The surface this binder covers is a patch of β-strands, with neighbouring loops and helices, on the UPF0102 protein IJ21_21350 from Paenibacillaceae. It offers backbone groups for hydrogen bonding and hydrophobic side chains bordered by charged ones.

Target sequence: MNNEYGRMPSALSRRHVTGRKGEQAALEHLERHGYTIIGRNWRCRSGELDLIATEGDRIVFVEVRSRRSVNRFGTPLESVDVRKQLQVRATAQVFLRARGLEHCKIRFDVIAVIIGPGGEIAELKHIEGAF

The binder is a nanobody, which starts as: QLQLVETGGGLVKPGGSLRLSCVVSGFTFSLIPIAWVRQAPGKELEWVSDILWGTNSKYYADSVKGRFTISTDNAKNTLYLQMSSLKPEDTAVYYCARVLNVARGSYDYWGQGTQVTVSS

Structure prediction before any mutation:
Amino acid sequence: MNNEYGRMPSALSRRHVTGRKGEQAALEHLERHGYTIIGRNWRCRSGELDLIATEGDRIVFVEVRSRRSVNRFGTPLESVDVRKQLQVRATAQVFLRARGLEHCKIRFDVIAVIIGPGGEIAELKHIEGAF
Amino acid sequence: QLQLVETGGGLVKPGGSLRLSCVVSGFTFSLIPIAWVRQAPGKELEWVSDILWGTNSKYYADSVKGRFTISTDNAKNTLYLQMSSLKPEDTAVYYCARVLNVARGSYDYWGQGTQVTVSS
Repeated sequence: MNNEYGRMPSALSRRHVTGRKGEQAALEHLERHGYTIIGRNWRCRSGELDLIATEGDRIVFVEVRSRRSVNRFGTPLESVDVRKQLQVRATAQVFLRARGLEHCKIRFDVIAVIIGPGGEIAELKHIEGAF
Repeated sequence: QLQLVETGGGLVKPGGSLRLSCVVSGFTFSLIPIAWVRQAPGKELEWVSDILWGTNSKYYADSVKGRFTISTDNAKNTLYLQMSSLKPEDTAVYYCARVLNVARGSYDYWGQGTQVTVSS
């Protein structure tokens, strides 16, 4: 528990799994656009929150979606199905209560990231208030 | 522009107490994590405590739990670190800093620091 907020755990920093390139890109995007990161990969029994940030007086829960550029078919990357939306909302409420933040304004965003053939970030789209 | 100014450092005997202050100016009242970070002579920077401004969401390094208390006073735009049961190993320059990313410990604004010396 103390590793997710107070300091970055060494095991997580050494597990730079290829699938985490999208999350890193989203994190850097948020930092450049005036957000402050207050949580990453926060877990409880209800689920997981990818990124948790603040923008002014609002707490923003960010769902990160990534896909390689060669996968052009399927549901739009920024689309989050209703079951996932409900899970994220429920997990966010657990987070807010655990931190004493249930009175704060909140927002749910999606950041969709396309990973190019060389592992580069080909495209990043930030949808504020996605659900 | 955000500015941070620390005061309250000094010389104190082991077991003593000291309160550090950090006056924060140049920001609108928003949810910003502000931290105390220290550097002992010849050592790397060490995170001590942080608080999400305007809330009770606060955290402490294991080395200071139970001895240090972080708080804010919104009316004075001031962050505090109440230090008790001080030990020689608490000797360091103490900085307040605005946290940009709590997960990787990055900070984008720093104060000038205030010296705390715990010595017999």

All structures here are computed, and each effect on binding is a judgment drawn from a predicted interface, not a measurement. Residues are numbered sequentially along each chain, with no antibody scheme.

In the starting model, the binder's CDR3 loop lies along a target strand, where its L100 and V102 form backbone hydrogen bonds with target I37. In CDR1, binder L31 nestles against target T54, D57, I59 and C104, while CDR2 reaches target R99 and L101. This design is our first lead.

## Mutant 1: L100→Y

Consider L100→Y in CDR3. Is it predicted to raise, lower, or preserve binding?

Result: Lowers it.

The leucine rests against target E31 while its backbone pairs with target I37. With tyrosine, the binder cannot be placed reliably, so there are no new contacts to read. A rigid aromatic ring may fit poorly beside the paired strands.

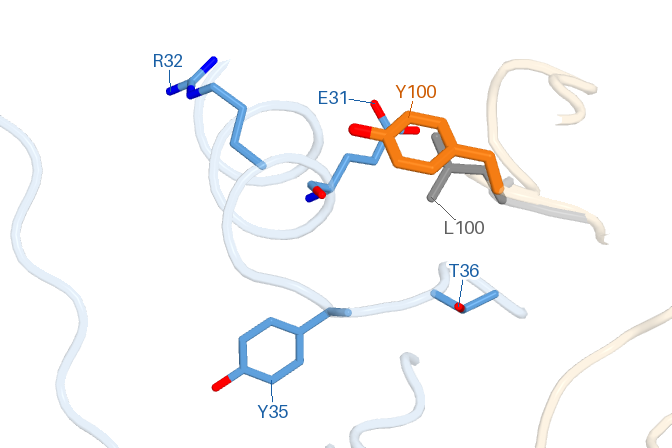
L100→Y is laid onto the earlier pose, with the old side chain gray, the new one orange, and target E31, R32, Y35 and T36 blue. Only one of the repeated predictions is pictured each time, with dashes for its possible hydrogen bonds; the discussion ignores those that don't recur across predictions.

## Mutant 2: L31→Y and P33→T

After L31→Y and P33→T in CDR1, is the nanobody expected to bind more or less avidly?

Result: Less avidly, it seems.

Besides its packing, binder L31 makes backbone hydrogen bonds to target T54 and G56, and binder P33 leans on target T36. The mutant's placement is uncertain. Tyrosine might crowd its site, or losing proline might loosen the loop, but neither swap can be blamed alone.

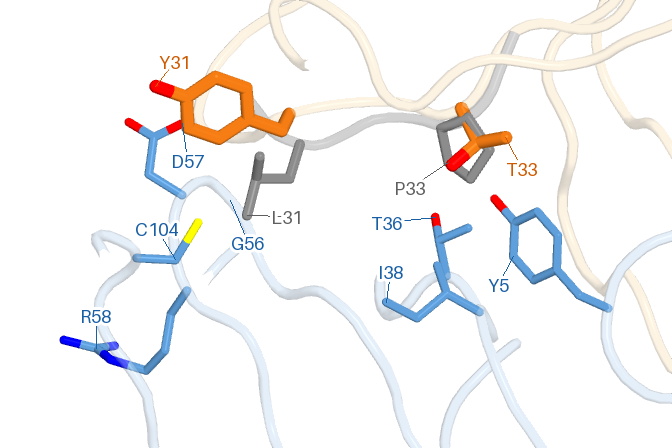
L31→Y and P33→T are overlaid on the earlier pose beside target Y5, T36, I38, G56, D57, R58 and C104.

## Mutant 3: Y59→F

Rate Y59→F in CDR2 for predicted binding: helps, hurts, or neutral?

Result: Helps.

The tyrosine touches target Y5 and R99 and hydrogen-bonds to the latter. Phenylalanine, lacking the hydroxyl, gives up that bond and lies against target E4 and R99. Elsewhere, binder F29 gains contact with target D57, so the benefit may come from a subtle resettling. This mutant becomes the current lead.

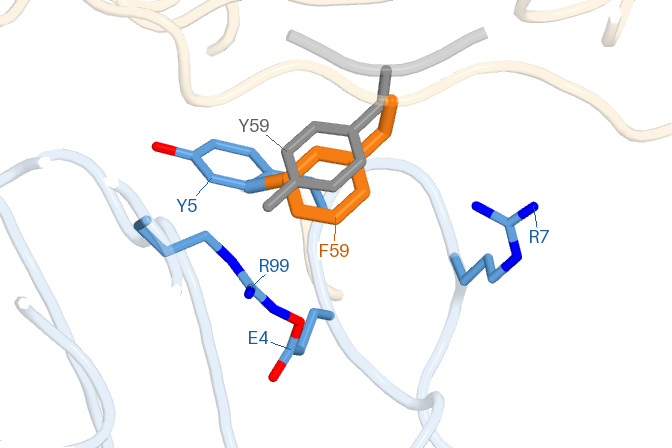
Y59→F is shown with target E4, Y5, R7 and R99.

## Mutant 4: F29→S

Consider F29→S in CDR1. Does it raise, lower, or preserve modelled binding?

Result: Preserves it.

The phenylalanine rests on target D57, whereas the small serine finds no lasting partner. That contact appears dispensable. With nothing gained, the current lead keeps F29.

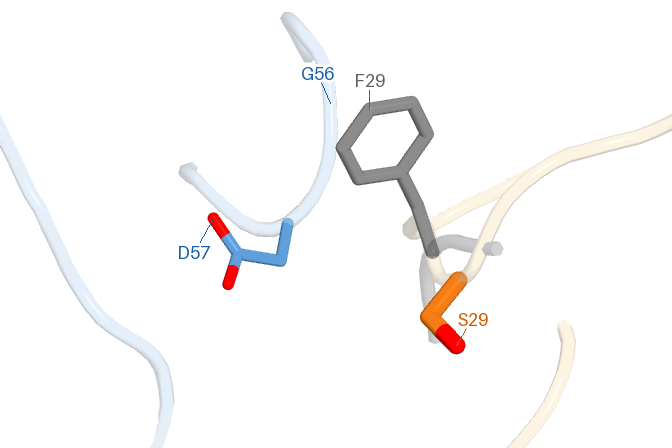
F29→S is shown near target G56 and D57.

## Mutant 5: L100→R

After L100→R in CDR3, is the nanobody predicted to bind more or less avidly?

Result: More avidly, it seems.

Both residues pair through their backbone with target I37, but arginine adds hydrogen bonds to the backbone of target E31 and Y35. Its flexible chain, tipped with hydrogen-bond donors, probably reaches carbonyls in a way that leucine and tyrosine cannot. The current lead now carries F59 and R100.

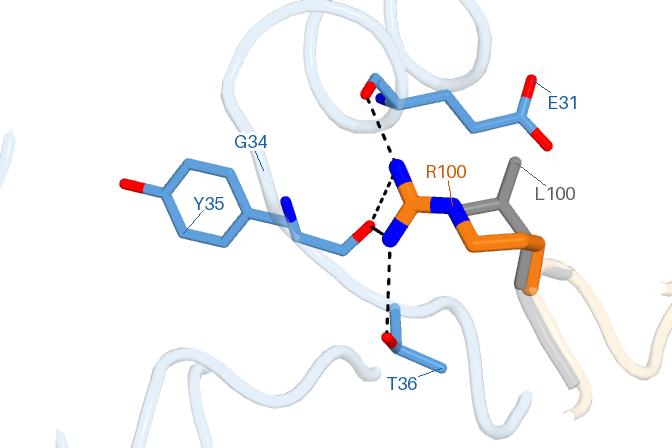
L100→R is shown with target E31, G34, Y35 and T36.

## Mutant 6: D50→K

Rate D50→K in CDR2 for computed binding: helps, hurts, or neutral?

Result: Hurts, and badly.

The aspartate has no consistent target partner in the current lead, and the lysine mutant yields no trustworthy pose. Contacts therefore do not explain the loss, though the reversed charge or extra length may be responsible.

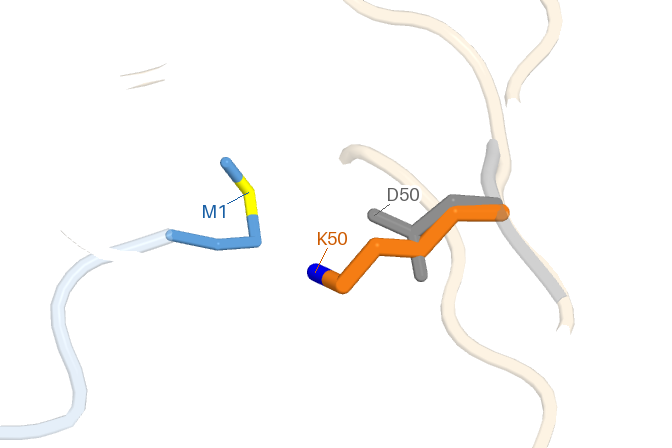
D50→K is shown with target M1.

## Mutant 7: D50→I

Consider D50→I at the same site. Is it expected to raise, lower, or preserve binding?

Result: Lowers it.

Isoleucine reaches target Y5, a contact the aspartate lacks, yet the design suffers. Since positive and hydrophobic replacements both lose, the negative charge itself may matter. D50 stays.

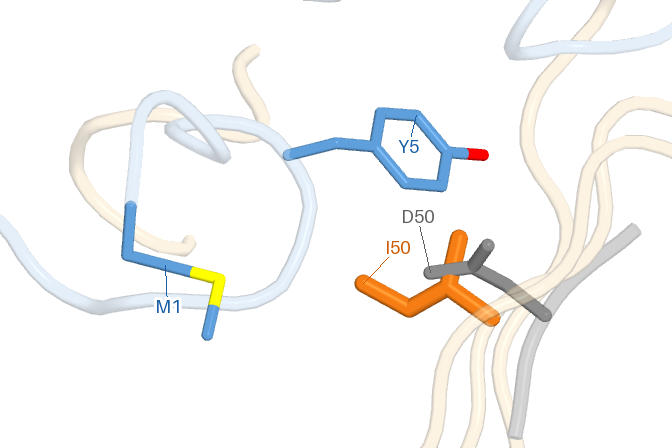
D50→I is shown with target M1 and Y5.

## Mutant 8: A103→V and S106→F

After A103→V and S106→F in CDR3, does the modelled nanobody bind more or less avidly?

Result: More avidly, it seems.

Valine sits against target R40, as alanine does, and phenylalanine only grazes target E31, as serine does. Larger nonpolar side chains may bury more surface or steady the loop, but the unchanged partners do not reveal which swap matters. Both join the current lead.

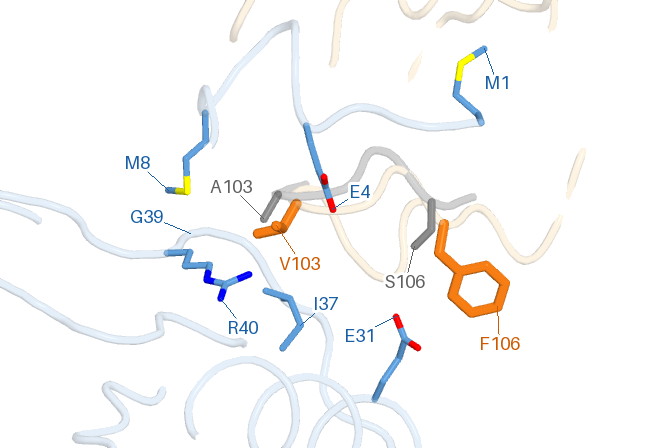
A103→V and S106→F are shown with target M1, E4, M8, E31, I37, G39 and R40.

## Mutant 9: R100→L and V103→A

Rate the CDR3 reversions R100→L and V103→A together: is the pair predicted to help, hurt, or be neutral?

Result: Hurts, by a wide margin.

Arginine's hydrogen bonds to target T36 and the Y35 backbone disappear, while leucine touches target E31 and retains the pairing with I37. Alanine still meets target R40. The binder shifts, its L52 replacing its P33 against target I38 and its R104 reaching target L27. Mutant 5 suggests that losing arginine contributes, but valine's share remains unknown. The current lead keeps both.

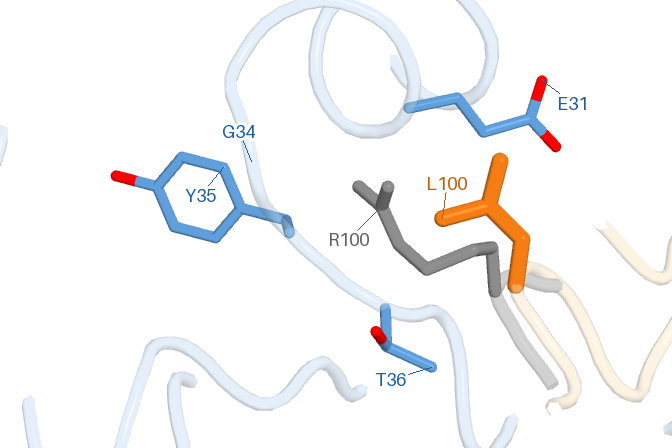
R100→L is shown with target E31, G34, Y35 and T36.

## Mutant 10: F59→Y

Consider F59→Y, restoring the CDR2 tyrosine. Does it raise, lower, or preserve predicted binding?

Result: Preserves it.

Either ring lies against target R7 and R99, and tyrosine regains its hydrogen bond to R99. Binder K58 and Y107 add hydrogen bonds to target R99 and Y5 respectively, while binder L31 loses its hold on target G56 and C104. These changes may cancel, and phenylalanine's earlier advantage seems to depend on context. F59 stays.

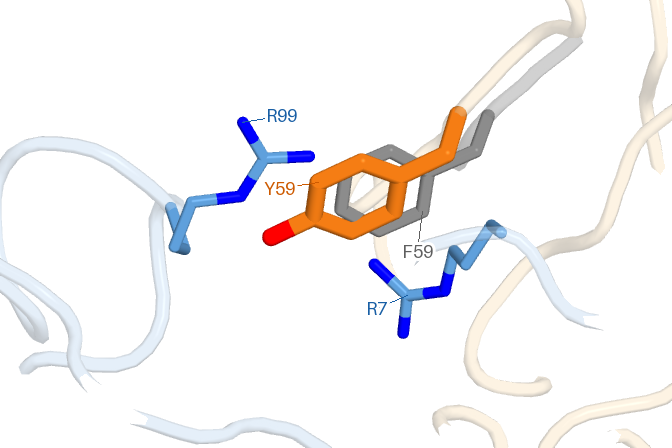
F59→Y is shown with target R7 and R99.

## Mutant 11: R104→Q

After R104→Q in CDR3, is the nanobody expected to bind more or less avidly?

Result: Apparently neither; predicted binding looks unchanged.

The arginine touches target E4 and forms a salt bridge with target E31. Glutamine instead hydrogen-bonds to target Q24. The pose shifts, with binder R100 bonding to the backbone of target G34 and binder V103 meeting target G39, which may offset the loss. The current lead stands.

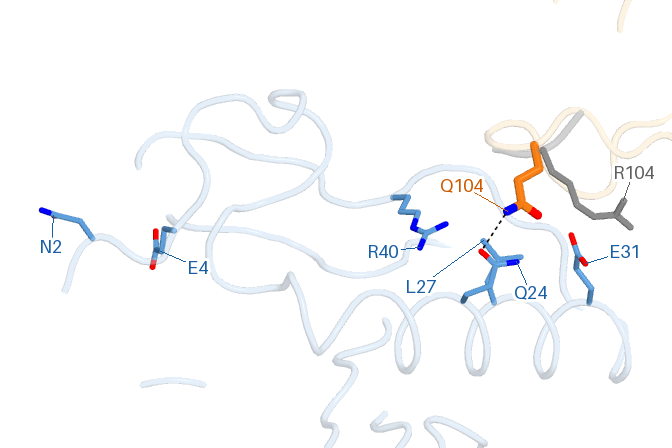
R104→Q is shown with target N2, E4, Q24, L27, E31 and R40.

## Mutant 12: R104→T

Rate R104→T for modelled binding: helps, hurts, or neutral?

Result: Neutral.

Short, uncharged threonine merely brushes target E31. The binder shifts, and its L31 picks up target I59. R104 stays, but since both replacements do without its salt bridge, that bond looks optional.

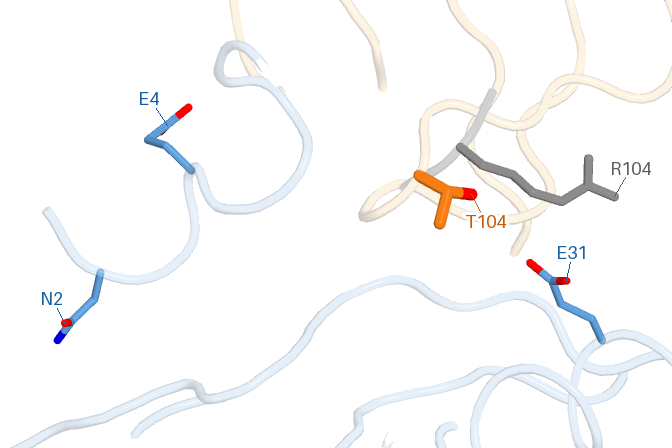
R104→T is shown with target N2, E4 and E31.

## Mutant 13: G105→M

Consider G105→M in CDR3. Does it raise, lower, or preserve computed binding?

Result: Preserves it.

Glycine skims target N3, and methionine finds no stable partner, although binder L31 gains contact with target I59. The added bulk seems to go unused, so the current lead keeps glycine.

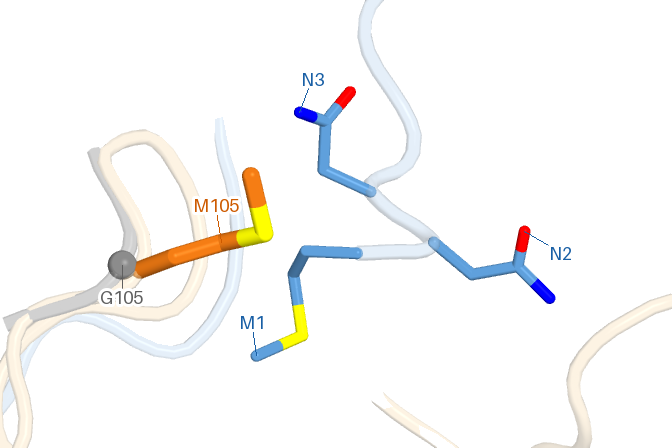
G105→M is shown with target M1, N2 and N3.

## Mutant 14: F106→E

After F106→E in CDR3, is the nanobody predicted to bind more or less avidly?

Result: Less avidly, it seems.

Phenylalanine makes only glancing contact with target E31. Glutamate puts a negative charge beside that acidic residue, and the pose shifts. Repulsion is a likely cause, though losing the ring could also count. F106 stays.

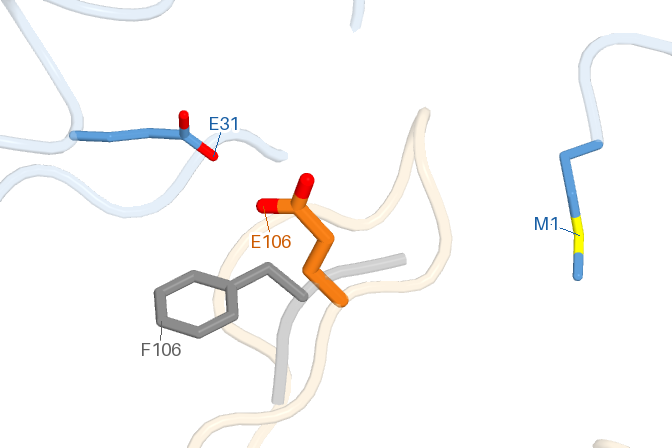
F106→E is shown with target M1 and E31.

## Mutant 15: F29→N

Rate F29→N in CDR1 for predicted binding: helps, hurts, or neutral?

Result: Neutral.

Like serine, asparagine gives up the ring's contact with target D57 without replacing it, again suggesting that this position contributes little. The current lead is unchanged.

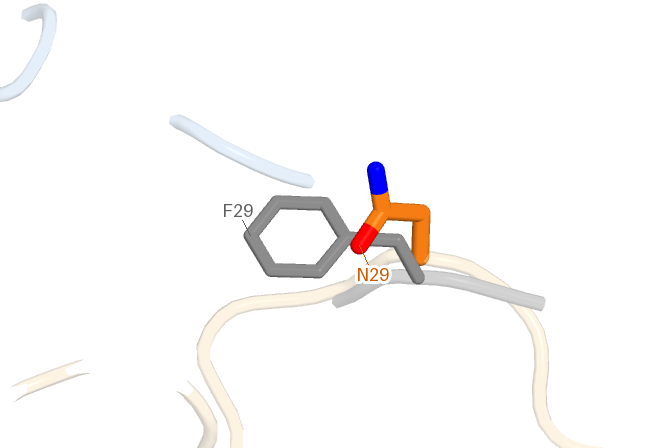
F29→N is shown with the old binder laid onto the new pose and no target residue near enough to draw.

## What this target wants

The best design is mutant 8, carrying Y59→F, L100→R, A103→V and S106→F. It is predicted to bind far better than the start, with a confidently modelled interface.

Final sequence: QLQLVETGGGLVKPGGSLRLSCVVSGFTFSLIPIAWVRQAPGKELEWVSDILWGTNSKFYADSVKGRFTISTDNAKNTLYLQMSSLKPEDTAVYYCARVRNVVRGFYDYWGQGTQVTVSS

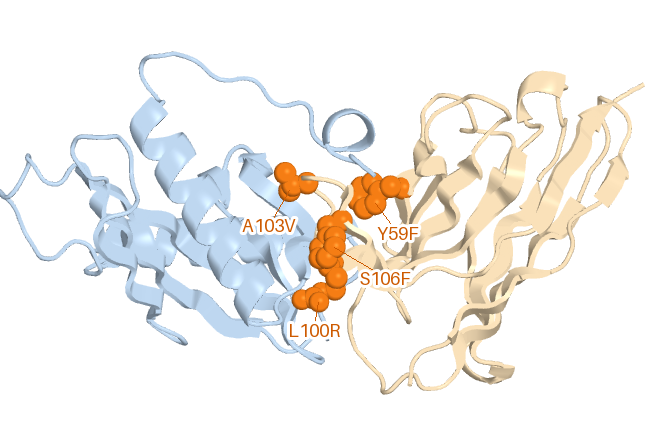
The whole final complex is shown with the target pale blue, the binder pale orange, and side chains that differ from the start as orange spheres.

The predictions favor a CDR3 that pairs with the backbone of target I37 through binder positions 100 and 102. Arginine is the best residue tried at 100, where it also hydrogen-bonds to target T36 and the Y35 backbone. Binder V103 and F106 are favored as a pair. Around this core, binder L31 and P33 are best retained, at least against the double swap tried, and position 59 accepts either phenylalanine or tyrosine in the final setting. Position 50 favors aspartate, whose salt bridge with target R7 in the final model offers a possible reason.

Binder positions 29, 104 and 105 tolerate the replacements tried. The predictions argue against tyrosine at 100, lysine or isoleucine at 50, and a negative charge at 106 beside target E31.